# Reading a mixed-charge surface: nanobody swaps against a bacterial DUF4878 protein

How does a small binder grip a surface that offers charge of both signs and greasy patches side by side? That is the problem posed by this target, a DUF4878 domain-containing protein from bacteria. One helical stretch of the site carries arginines and a lysine, but also acids, with leucine and alanine among them. Nearby strands add a tyrosine, threonines and a valine, and a loop adds aromatic residues and an asparagine. A binder must pair its charges correctly, place nonpolar side chains against nonpolar neighbours, and still let its loops fit.

The binder is a nanobody, a single antibody domain that makes most of its contacts through three loops, CDR1, CDR2 and CDR3. Everything here, the structures as well as the verdicts on binding, comes from computation; nothing has been measured.

Target sequence: MKNTKYLSVLLAALFLFAACGKSGDSSLSDPKGSIAYQFELLKAGDVDKLKACFTERLRERITKDLVDKAKEKAGQYTIDDLFASSESGEYEGKKTTKVKMKNGRTLTTLVETDGKWLADTIWFN

Starting nanobody sequence: QVQLVESGGGLVQSGDSLRLSCTASGRTSSIASTGWYRQAPGKRRELVADILNTGFTAYADSVKGRFTISRDNTKDTVYLQMNSLKPEDTAVYYCNAIGKPGPGDYWGKGTQVTVSS

A model of the two together, with the target as the first chain:
Amino acid sequence: MKNTKYLSVLLAALFLFAACGKSGDSSLSDPKGSIAYQFELLKAGDVDKLKACFTERLRERITKDLVDKAKEKAGQYTIDDLFASSESGEYEGKKTTKVKMKNGRTLTTLVETDGKWLADTIWFN
Amino acid sequence: QVQLVESGGGLVQSGDSLRLSCTASGRTSSIASTGWYRQAPGKRRELVADILNTGFTAYADSVKGRFTISRDNTKDTVYLQMNSLKPEDTAVYYCNAIGKPGPGDYWGKGTQVTVSS
């Protein structure tokens, strides 16, 4: 039995399914899915859904004016510009993921809350 | 810890200008954004202007073109220039800073702005 080969196929299938098959709120269950979903919502200018992708303390700061201005610049980027790598961590008992750009800067830190990865820094400014 | 002190409120007439100041002290390098909220009697508190540490600004529709938020990093001070004031701008104005990493959320005590007709 070559369990390694079967496991590799399973991981590739899960990755492709997560990248291609997810939409809506279910994309928040995965760090890469969360960033991709936020990026699509930003491009669409969907303020209400975008608020739900952020931690509660930030939701009032996700305003129509902020989103409209950031939407104008969104076409300059691809998802690969936003998500190059990530670093797992923990803060105050919650799992975190620092999303790293190609230049090594942290785009945002995601915090896991009830199975959802929510942004705790406004990254589209 | 970050402490915020507002100043510049007062009683003015419709059409007047005021400038509010919010001076931060303590670990100010942890601030990711600073905003001005207002709360009128019997109303919910609302964000009227926000400035991110990157310098990016955003405004509520009700104040666009009349209010301007700005920052002087040498004084750790955020300003709200309020022009063409209206009676409906009457409220207690609060400065709020969002820190990073969370959960740092800091509030000033507020400053009263009253605009008479």
């Amino acid at each position: 039995m070559k369990n390694t080969k079967y496991l590799s196929v399973l991981l590739a299938a899960l990755f492709l399914f997560a990248a291609c098959g997810k939409s809506g709120d279910s994309s928040l269950s995965d760090p890469k899915g969360s960033i991709a979903y936020q990026f699509e919502l930003l491009k669409a200018g969907d303020v209400d859904k975008l608020k739900a992708c952020f931690t509660e303390r930030l939701r009032e700061r996700i305003t129509k004016d902020l989103v409209d201005k950031a939407k104008e610049k969104a076409g300059q980027y691809t998802i690969d510009d936003l998500f190059a790598s990530s670093e797992s961590g923990e803060y105050e008992g919650k799992k975190t993921t620092k999303v790293k750009m190609k230049n090594g800067r942290t785009l945002t830190t995601l915090v896991e809350t009830d199975g959802k990865w929510l942004a705790d820094t406004i990254w589209f400014n | 810890q970050v402490q915020l002190v507002e100043s510049g409120g007062g009683l003015v007439q419709s059409g007047d200008s005021l400038r509010l100041s919010c001076t931060a002290s303590g670990r100010t390098s942890s601030i990711a954004s600073t905003g001005w909220y207002r709360q009128a009697p019997g109303k919910r508190r609302e964000l009227v202007a926000d400035i991110l540490n990157t310098g990016f600004t955003a405004y509520a529709d009700s104040v666009k073109g009349r209010f301007t938020i700005s920052r002087d990093n040498t004084k750790d001070t955020v300003y709200l220039q309020m022009n063409s004031l209206k009676p409906e701008d009457t409220a207690v104005y609060y400065c709020n800073a969002i820190g990073k990493p969370g959960p740092g959320d800091y509030w000033g005590k507020g400053t009263q702005v009253t605009v008479s007709s």

Residues are counted sequentially along each chain as shown. In the starting model, the binder's Asp50 forms a salt bridge with the target's Arg61, and the binder's Lys64 forms one with the target's Asp65. CDR2 covers the target's Leu66 and Lys69, while CDR3 lies near the target's Arg57 and Tyr91. Each candidate below is built from the current lead and compared with it; the starting design is the first lead.

## Lysine in place of Thr34

With lysine in place of Thr34, is binding to the target tightened or loosened? Loosened, and by a wide margin, the model predicts. The lead stays as it was. Thr34 sits in the binder's CDR1, where it makes only marginal contact with the target's Arg61. With lysine there, the prediction finds no dependable placement for the binder. A likely reason is charge: lysine brings a second positive group towards an arginine.

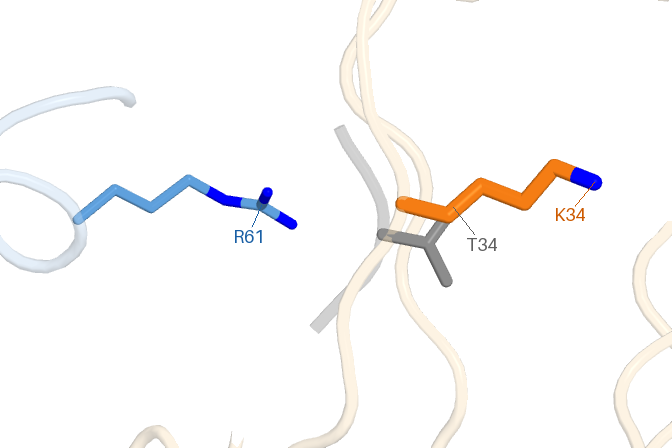
Lysine in place of the binder's Thr34, with the old side chain in gray, the new one in orange and the target's Arg61 in blue. Each close-up shows one of several predicted models, with close polar atoms joined by dashes; only those that persist from model to model count as bonds in the text.

## Lysine in place of Phe56, valine in place of Thr57

Lysine in place of Phe56 together with valine in place of Thr57: a good idea for binding or a bad one? A bad one; predicted binding falls steeply, and the lead is kept. Both residues are in CDR2. Phe56 packs against the target's Leu66, Lys69 and Asn125, while Thr57 uses its backbone to hydrogen-bond with Lys69. The changed binder has no reliable predicted pose. Lysine probably suits this spot poorly because it sets positive charge near the target's Lys69, but the pair was tried together, so valine may share the blame.

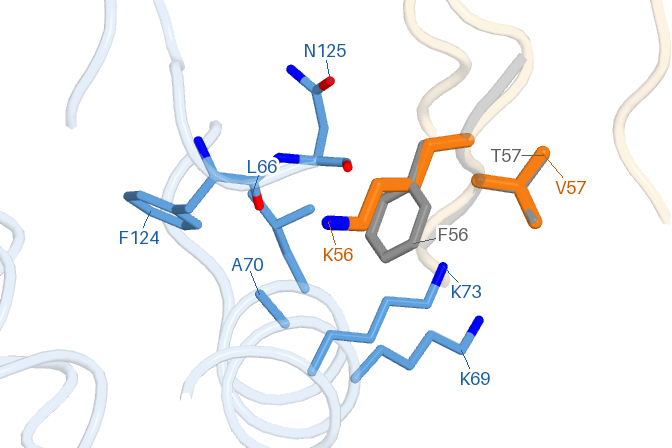
Lysine for Phe56 and valine for Thr57, laid onto the earlier design's pose, with the target's Leu66, Lys69, Ala70, Lys73, Phe124 and Asn125.

## Asparagine in place of Gly99, tyrosine in place of Pro101

Judge the candidate with asparagine in place of Gly99 and tyrosine in place of Pro101: does binding to the target drop? Yes, the predicted drop is large, and the lead does not change. In CDR3, Gly99 makes a backbone hydrogen bond to the target's Arg57, and Pro101 packs on the target's Tyr91. Neither contact can be counted on once both swaps are in, since the pose itself is uncertain. Both new side chains are larger than the old, so crowding in the loop is a plausible cause. Which swap matters more cannot be told from this pair.

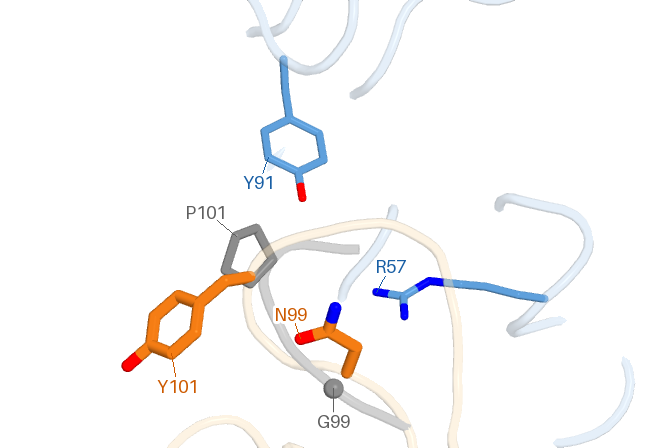
Tyrosine for Pro101 and asparagine for Gly99, laid onto the earlier design's pose, with the target's Arg57 and Tyr91.

## Isoleucine in place of Thr54

Does the candidate with isoleucine in place of Thr54 gain or lose affinity compared with the current lead? It loses a great deal of affinity, according to the prediction, and is set aside. Thr54, in CDR2, both hydrogen-bonds to and packs against the target's Asn125. Isoleucine is of similar bulk, but its side chain cannot hydrogen-bond. That lost polarity may be why the model no longer settles on a pose.

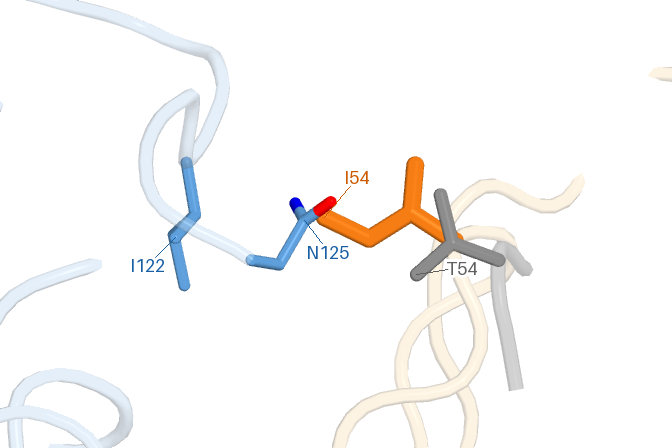
Isoleucine in place of Thr54, laid onto the earlier design's pose, with the target's Ile122 and Asn125.

## Leucine in place of Phe56

Characterise the binding outcome of leucine in place of Phe56. Improved binding is predicted, and this candidate becomes the current lead. The old phenylalanine packs on the target's Leu66, Lys69 and Asn125. The new leucine keeps Leu66 and Asn125, gives up Lys69, and adds Ala70 and Phe124. Nearby, the binder's Leu52 now packs on Leu66, and the side chain of Thr54 trades its hydrogen bond to Asn125 for one to the backbone of Phe124. There are costs too: Tyr37 packs on the target's Glu60 instead of hydrogen-bonding to it, and Asp50 no longer packs on Arg61. The smaller nonpolar side chain perhaps fits this mostly greasy patch better.

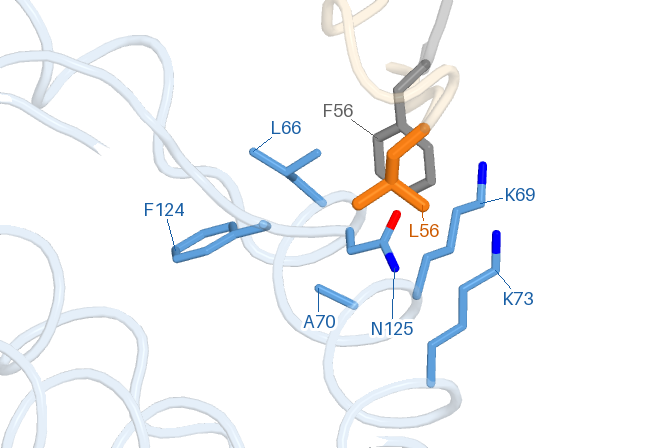
Leucine in place of Phe56, with the target's Leu66, Lys69, Ala70, Lys73, Phe124 and Asn125.

## Tyrosine in place of Ala32, leucine in place of Pro101

Suppose the binder carried tyrosine in place of Ala32 and leucine in place of Pro101: would it hold the target more firmly? No, far less firmly, by prediction, so the lead is unchanged. Yet the new side chains do find partners. In CDR1, Tyr32 packs on the target's Thr121 and Ile122 and hydrogen-bonds to the backbone of Ile122, where Ala32 made only slight contact with Thr121. In CDR3, Leu101 packs on the target's Tyr91 and Asp120, whereas Pro101 in the lead packs on Thr109. Meanwhile, the binder's Leu52 loses Leu66, Leu56 loses Ala70, and Thr54 loses its bond to the backbone of Phe124. These contacts do not fully account for so large a fall, nor do they show which swap causes it.

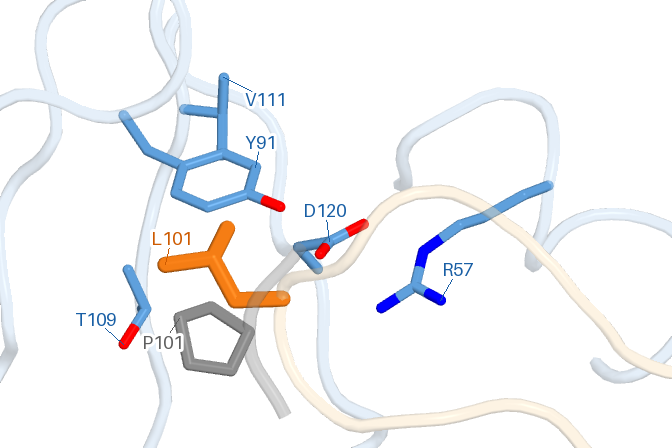
Leucine in place of Pro101, with the target's Arg57, Tyr91, Thr109, Val111 and Asp120.

## Tyrosine in place of Pro101

With tyrosine alone in place of Pro101, is binding tightened or loosened? Much loosened, the computation suggests, and the lead remains. Pro101 packs on the target's Thr109; Tyr101 gives that up for a marginal touch on Arg57. Losses spread beyond CDR3 as well: the binder's Tyr37 no longer packs on Glu60, Leu56 no longer packs on Phe124, and Thr54 loses its hydrogen bond to that residue's backbone. The larger tyrosine possibly does not fit the loop as it stands here.

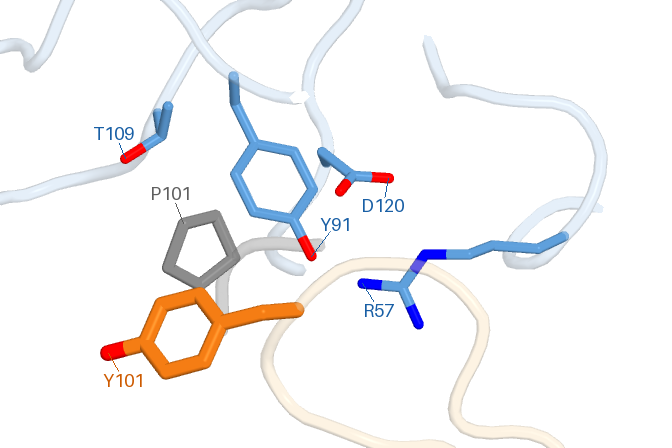
Tyrosine in place of Pro101, with the target's Arg57, Tyr91, Thr109 and Asp120.

## Aspartate in place of Leu56, valine in place of Gly102

Aspartate in place of Leu56 with valine in place of Gly102: good for binding or bad? Bad, with a severe predicted loss; the lead carries on. Leu56 packs on the target's Leu66, Ala70, Phe124 and Asn125, and Gly102 in CDR3 makes backbone hydrogen bonds to Arg57 and Asp120. No trustworthy pose survives the two swaps. A charged aspartate is probably a poor match for the nonpolar members of that CDR2 patch, though valine's part remains unseparated.

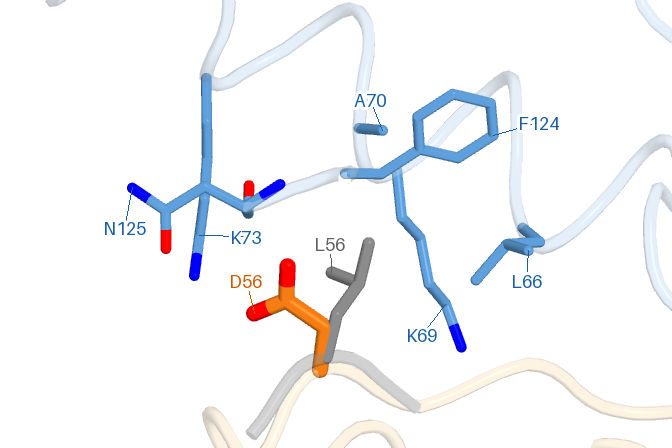
Aspartate in place of Leu56, laid onto the earlier design's pose, with the target's Leu66, Lys69, Ala70, Lys73, Phe124 and Asn125.

## Histidine in place of Tyr59, tryptophan in place of Gly102

Judge the candidate with histidine in place of Tyr59 and tryptophan in place of Gly102: does binding drop? It does, heavily, in the model's estimate, and the lead is retained. Tyr59, at the end of CDR2, makes a backbone hydrogen bond to the target's Asp65. Gly102 makes its own to Arg57 and Asp120. The prediction cannot place the changed binder with confidence. Tryptophan is far bulkier than glycine, which may disturb CDR3, but histidine is not cleared by this test.

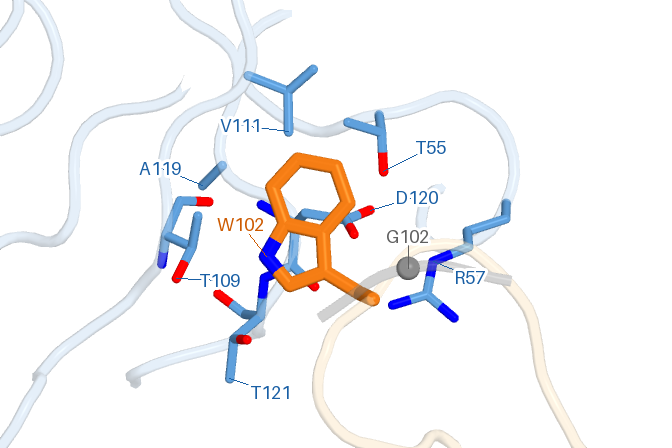
Tryptophan in place of Gly102, laid onto the earlier design's pose, with the target's Thr55, Arg57, Thr109, Val111, Ala119, Asp120 and Thr121.

## Serine in place of Ala58

Does serine in place of Ala58 gain or lose affinity relative to the current lead? It loses affinity, by a clear but not drastic predicted amount, so the lead holds. Ala58 is in CDR2 and packs on the target's Asp65 and Leu66. Ser58 packs on the same two residues, so the contacts do not explain the loss. Serine's added polarity beside Leu66 might contribute.

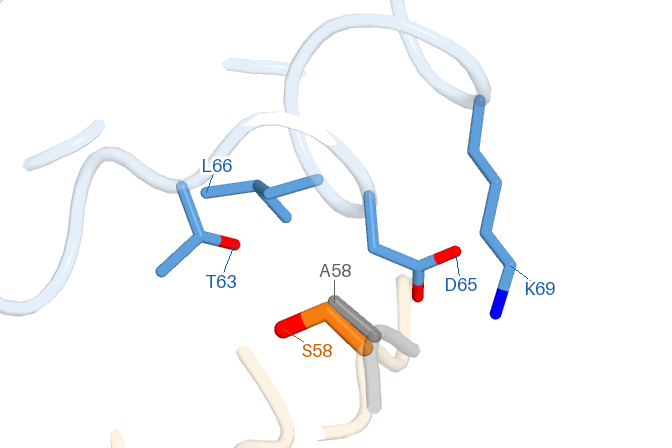
Serine in place of Ala58, with the target's Thr63, Asp65, Leu66 and Lys69.

## Tyrosine in place of Pro101, glutamine in place of Pro103

Characterise the binding outcome when tyrosine replaces Pro101 and glutamine replaces Pro103. Binding is predicted to improve, and this candidate becomes the current lead. Pro101 packs only on the target's Thr109; Tyr101 now packs on Tyr91, Thr96, Thr109, Val111 and Asp120. Pro103 packs on Tyr91, while Gln103 has no lasting contact with the target. Around them, the binder's Asp105 gains a salt bridge with Arg57, Gly102 exchanges a backbone hydrogen bond to Asp120 for one to Tyr91, and Ile98 packs on Arg61 rather than Leu58. Gly104 loses its backbone hydrogen bond to Arg57. Tyrosine alone fared badly, so the gain depends on the combination; losing a rigid proline at 103 may let the loop accommodate the aromatic ring. Glutamine by itself is untested.

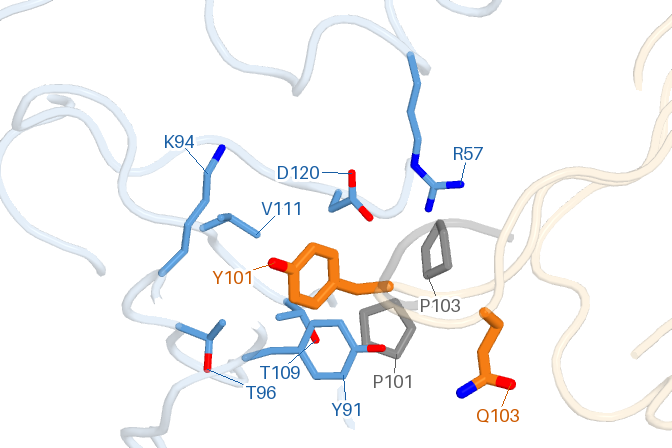
Tyrosine for Pro101 and glutamine for Pro103, with the target's Arg57, Tyr91, Lys94, Thr96, Thr109, Val111 and Asp120.

## Asparagine in place of Ala58, leucine in place of Ile98

Had the binder carried asparagine in place of Ala58 and leucine in place of Ile98, would it hold on more firmly? No, much less firmly, the prediction says, and the lead stands. Ala58 packs on the target's Asp65 and Leu66; Ile98, in CDR3, packs on Arg61. With both changed, no pose is predicted reliably. Asparagine is larger and more polar than alanine, which makes it a reasonable suspect, but the leucine swap cannot be ruled out.

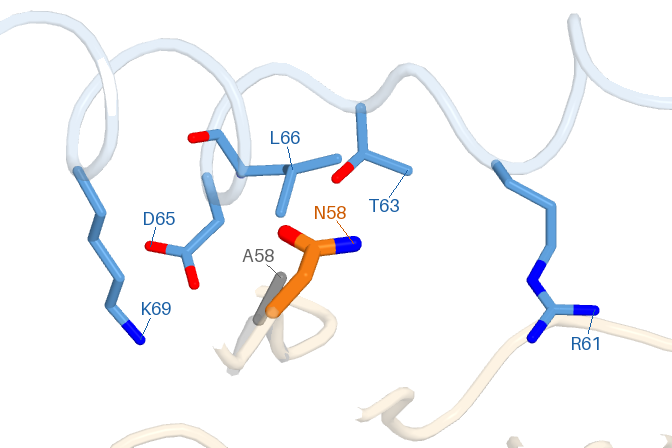
Asparagine in place of Ala58, laid onto the earlier design's pose, with the target's Arg61, Thr63, Asp65, Leu66 and Lys69.

## Isoleucine in place of Leu52

With isoleucine in place of Leu52, does the binder's grip tighten or loosen? It loosens greatly in the prediction, leaving the lead in place. Leu52, in CDR2, packs on the target's Leu66, Ile122 and Phe124. Ile52 keeps only Phe124, and the whole binder settles in a different pose. Both side chains are nonpolar and equal in atom count, so the difference presumably lies in shape.

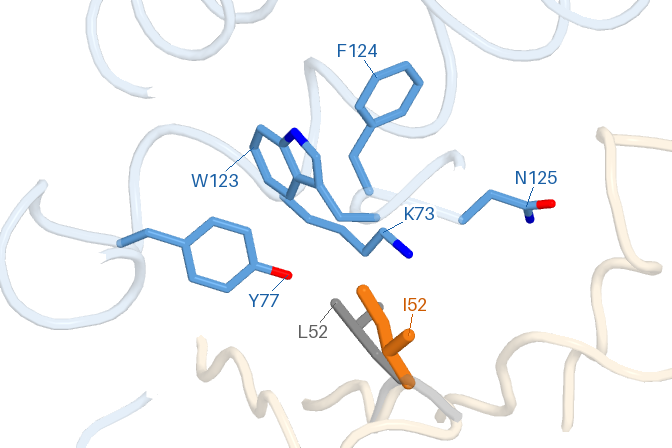
Isoleucine in place of Leu52, with the old binder laid onto the new pose, and the target's Lys73, Tyr77, Trp123, Phe124 and Asn125.

## Serine in place of Ala32, phenylalanine in place of Leu56

Serine in place of Ala32 and phenylalanine in place of Leu56: does this pair help binding or hurt it? It hurts, to a plain extent, by prediction, and the lead is kept. At position 32 little changes, since serine, like alanine, makes only faint contact with the target's Thr121. At position 56, phenylalanine keeps Leu66, Lys69, Ala70 and Asn125, loses Phe124 and picks up Lys73. The larger ring may fit less well than leucine, in line with the earlier swap in the other direction, although serine's effect is not isolated.

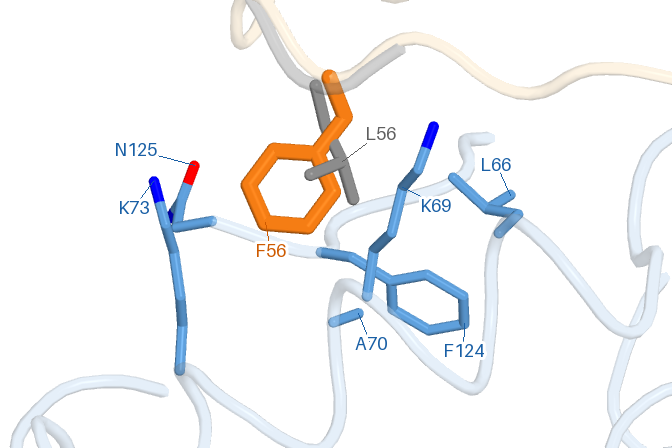
Phenylalanine in place of Leu56, with the target's Leu66, Lys69, Ala70, Lys73, Phe124 and Asn125.

## Arginine in place of Tyr101

Judge arginine in place of Tyr101: does binding to the target drop? Yes, a plain drop is predicted, and the lead does not move. Tyr101 packs on the target's Tyr91, Thr96, Thr109, Val111 and Asp120. Arg101 keeps the last three but loses Tyr91 and Thr96. It also comes close to the target's Lys98, and repulsion between the two positive charges is a likely part of the cost.

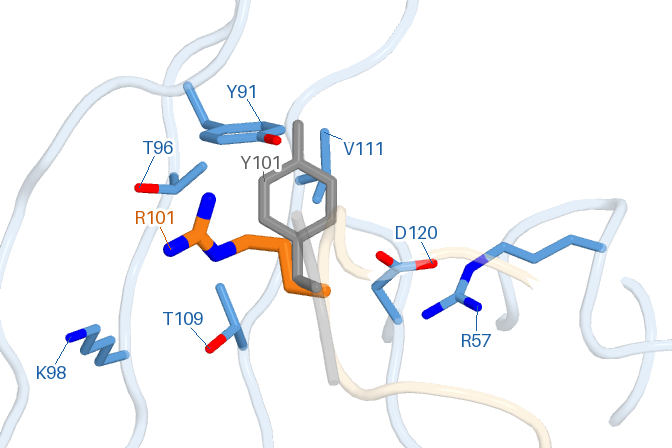
Arginine in place of Tyr101, with the target's Arg57, Tyr91, Thr96, Lys98, Thr109, Val111 and Asp120.

## Tyrosine in place of Leu56, methionine in place of Tyr101

Does the candidate with tyrosine in place of Leu56 and methionine in place of Tyr101 gain or lose affinity against the current lead? It loses affinity, clearly though not drastically, in the model's view, and the lead remains. Tyr56 hydrogen-bonds to the target's Lys73 and still packs on Asn125, but gives up Leu66, Lys69, Ala70 and Phe124. Met101 keeps Tyr91, Thr109 and Asp120 while losing Thr96 and Val111. Elsewhere, the binder's Asp50 packs on Arg61 again, but Tyr37, Leu52 and Thr54 lose contacts with Glu60, Leu66 and the backbone of Phe124, respectively. One new hydrogen bond seemingly does not repay the lost packing; how the cost divides between the swaps is unknown.

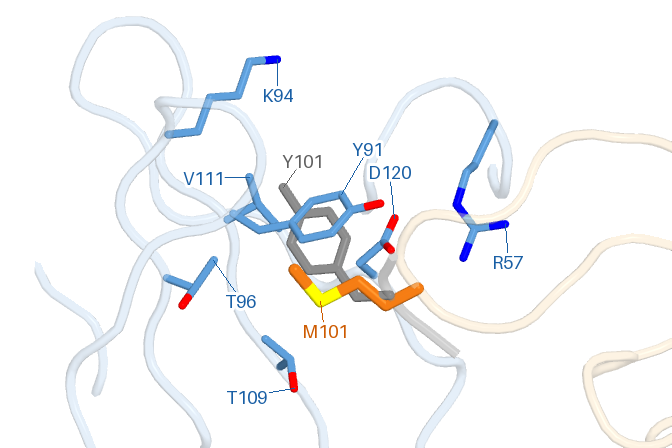
Methionine in place of Tyr101, with the target's Arg57, Tyr91, Lys94, Thr96, Thr109, Val111 and Asp120.

## Proline in place of Thr57

Characterise the binding outcome of proline in place of Thr57. Binding is badly impaired, the model predicts, and the lead is unaltered. Thr57 contributes through its backbone, which hydrogen-bonds to the target's Lys69. With proline, the predicted pose is no longer dependable. Proline's ring restricts the backbone, a probable handicap at a position that works through its backbone.

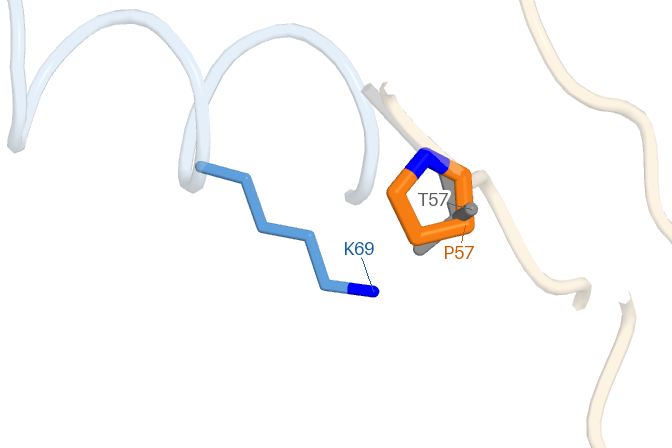
Proline in place of Thr57, laid onto the earlier design's pose, with the target's Lys69.

## Glycine in place of Tyr101, lysine in place of Asp105

If glycine replaced Tyr101 and lysine replaced Asp105, would the binder hold the target more firmly? No, far less firmly, as predicted, so the lead is retained. Tyr101 packs across the target's Tyr91, Thr96, Thr109, Val111 and Asp120, and Asp105 forms a salt bridge with Arg57. Glycine has no side chain to replace that packing, and lysine would face arginine with like charge. Either could plausibly contribute to the loss of a reliable pose; the pair does not say how much each matters.

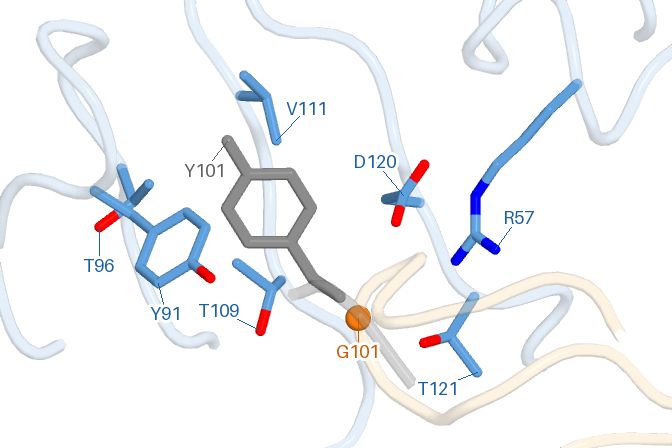
Glycine in place of Tyr101, laid onto the earlier design's pose, with the target's Arg57, Tyr91, Thr96, Thr109, Val111, Asp120 and Thr121.

## What this target wants from a binder

The best design overall is the one with leucine at 56, tyrosine at 101 and glutamine at 103. It is predicted to bind far better than the starting nanobody.

Final nanobody sequence: QVQLVESGGGLVQSGDSLRLSCTASGRTSSIASTGWYRQAPGKRRELVADILNTGLTAYADSVKGRFTISRDNTKDTVYLQMNSLKPEDTAVYYCNAIGKYGQGDYWGKGTQVTVSS

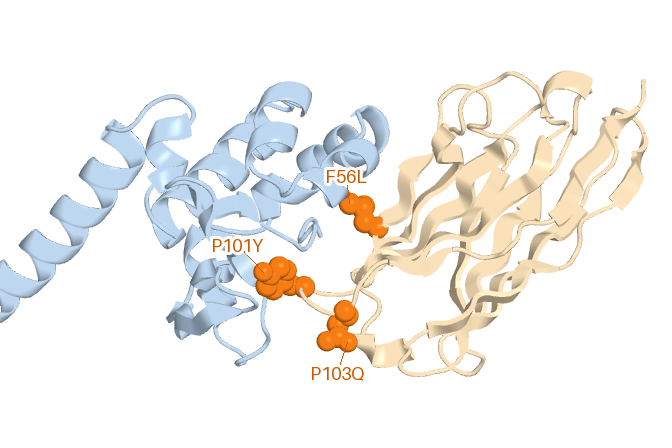
The whole final complex, with the target in pale blue, the binder in pale orange, and the side chains that differ from the start as orange spheres.

The predictions favor a nonpolar side chain of moderate size at binder position 56, facing the target's Leu66, Ala70 and Phe124. Leucine beats phenylalanine in a direct swap. Lysine, aspartate and tyrosine also fare worse there, though each was tried alongside another change. Next to it, leucine at 52 is favored over isoleucine, and threonine at 54 over isoleucine, consistent with a need for a hydrogen-bonding side chain there. Position 58 seems to want something small: even serine costs affinity, and asparagine fails in a pair.

In CDR3, the predictions favor tyrosine at 101, spread over the target's Tyr91, Thr96, Thr109 and Val111, but only with glutamine at 103 among the combinations tried. Arginine is worse in its place, and methionine and glycine are worse in pairs. Keeping glycine at 99 and 102 looks prudent, as every larger replacement fails, though always with a partner swap.

Charge pairing appears to frame the interface. The binder's Asp50 meets the target's Arg61, Asp105 meets Arg57, and Lys64 meets Asp65. Of these, only Asp105 was ever changed, and only in a pair, so their importance is inferred mainly from the modelled contacts. Added positive charge at 34 or 101 is predicted to hurt, and it also accompanies losses at 56 and 105. The backbone hydrogen bond from position 57 to the target's Lys69 argues against proline there. What the predictions favor, then, is opposite charges paired, compact nonpolar side chains in CDR2, and an aromatic ring in a CDR3 loop that can make room for it.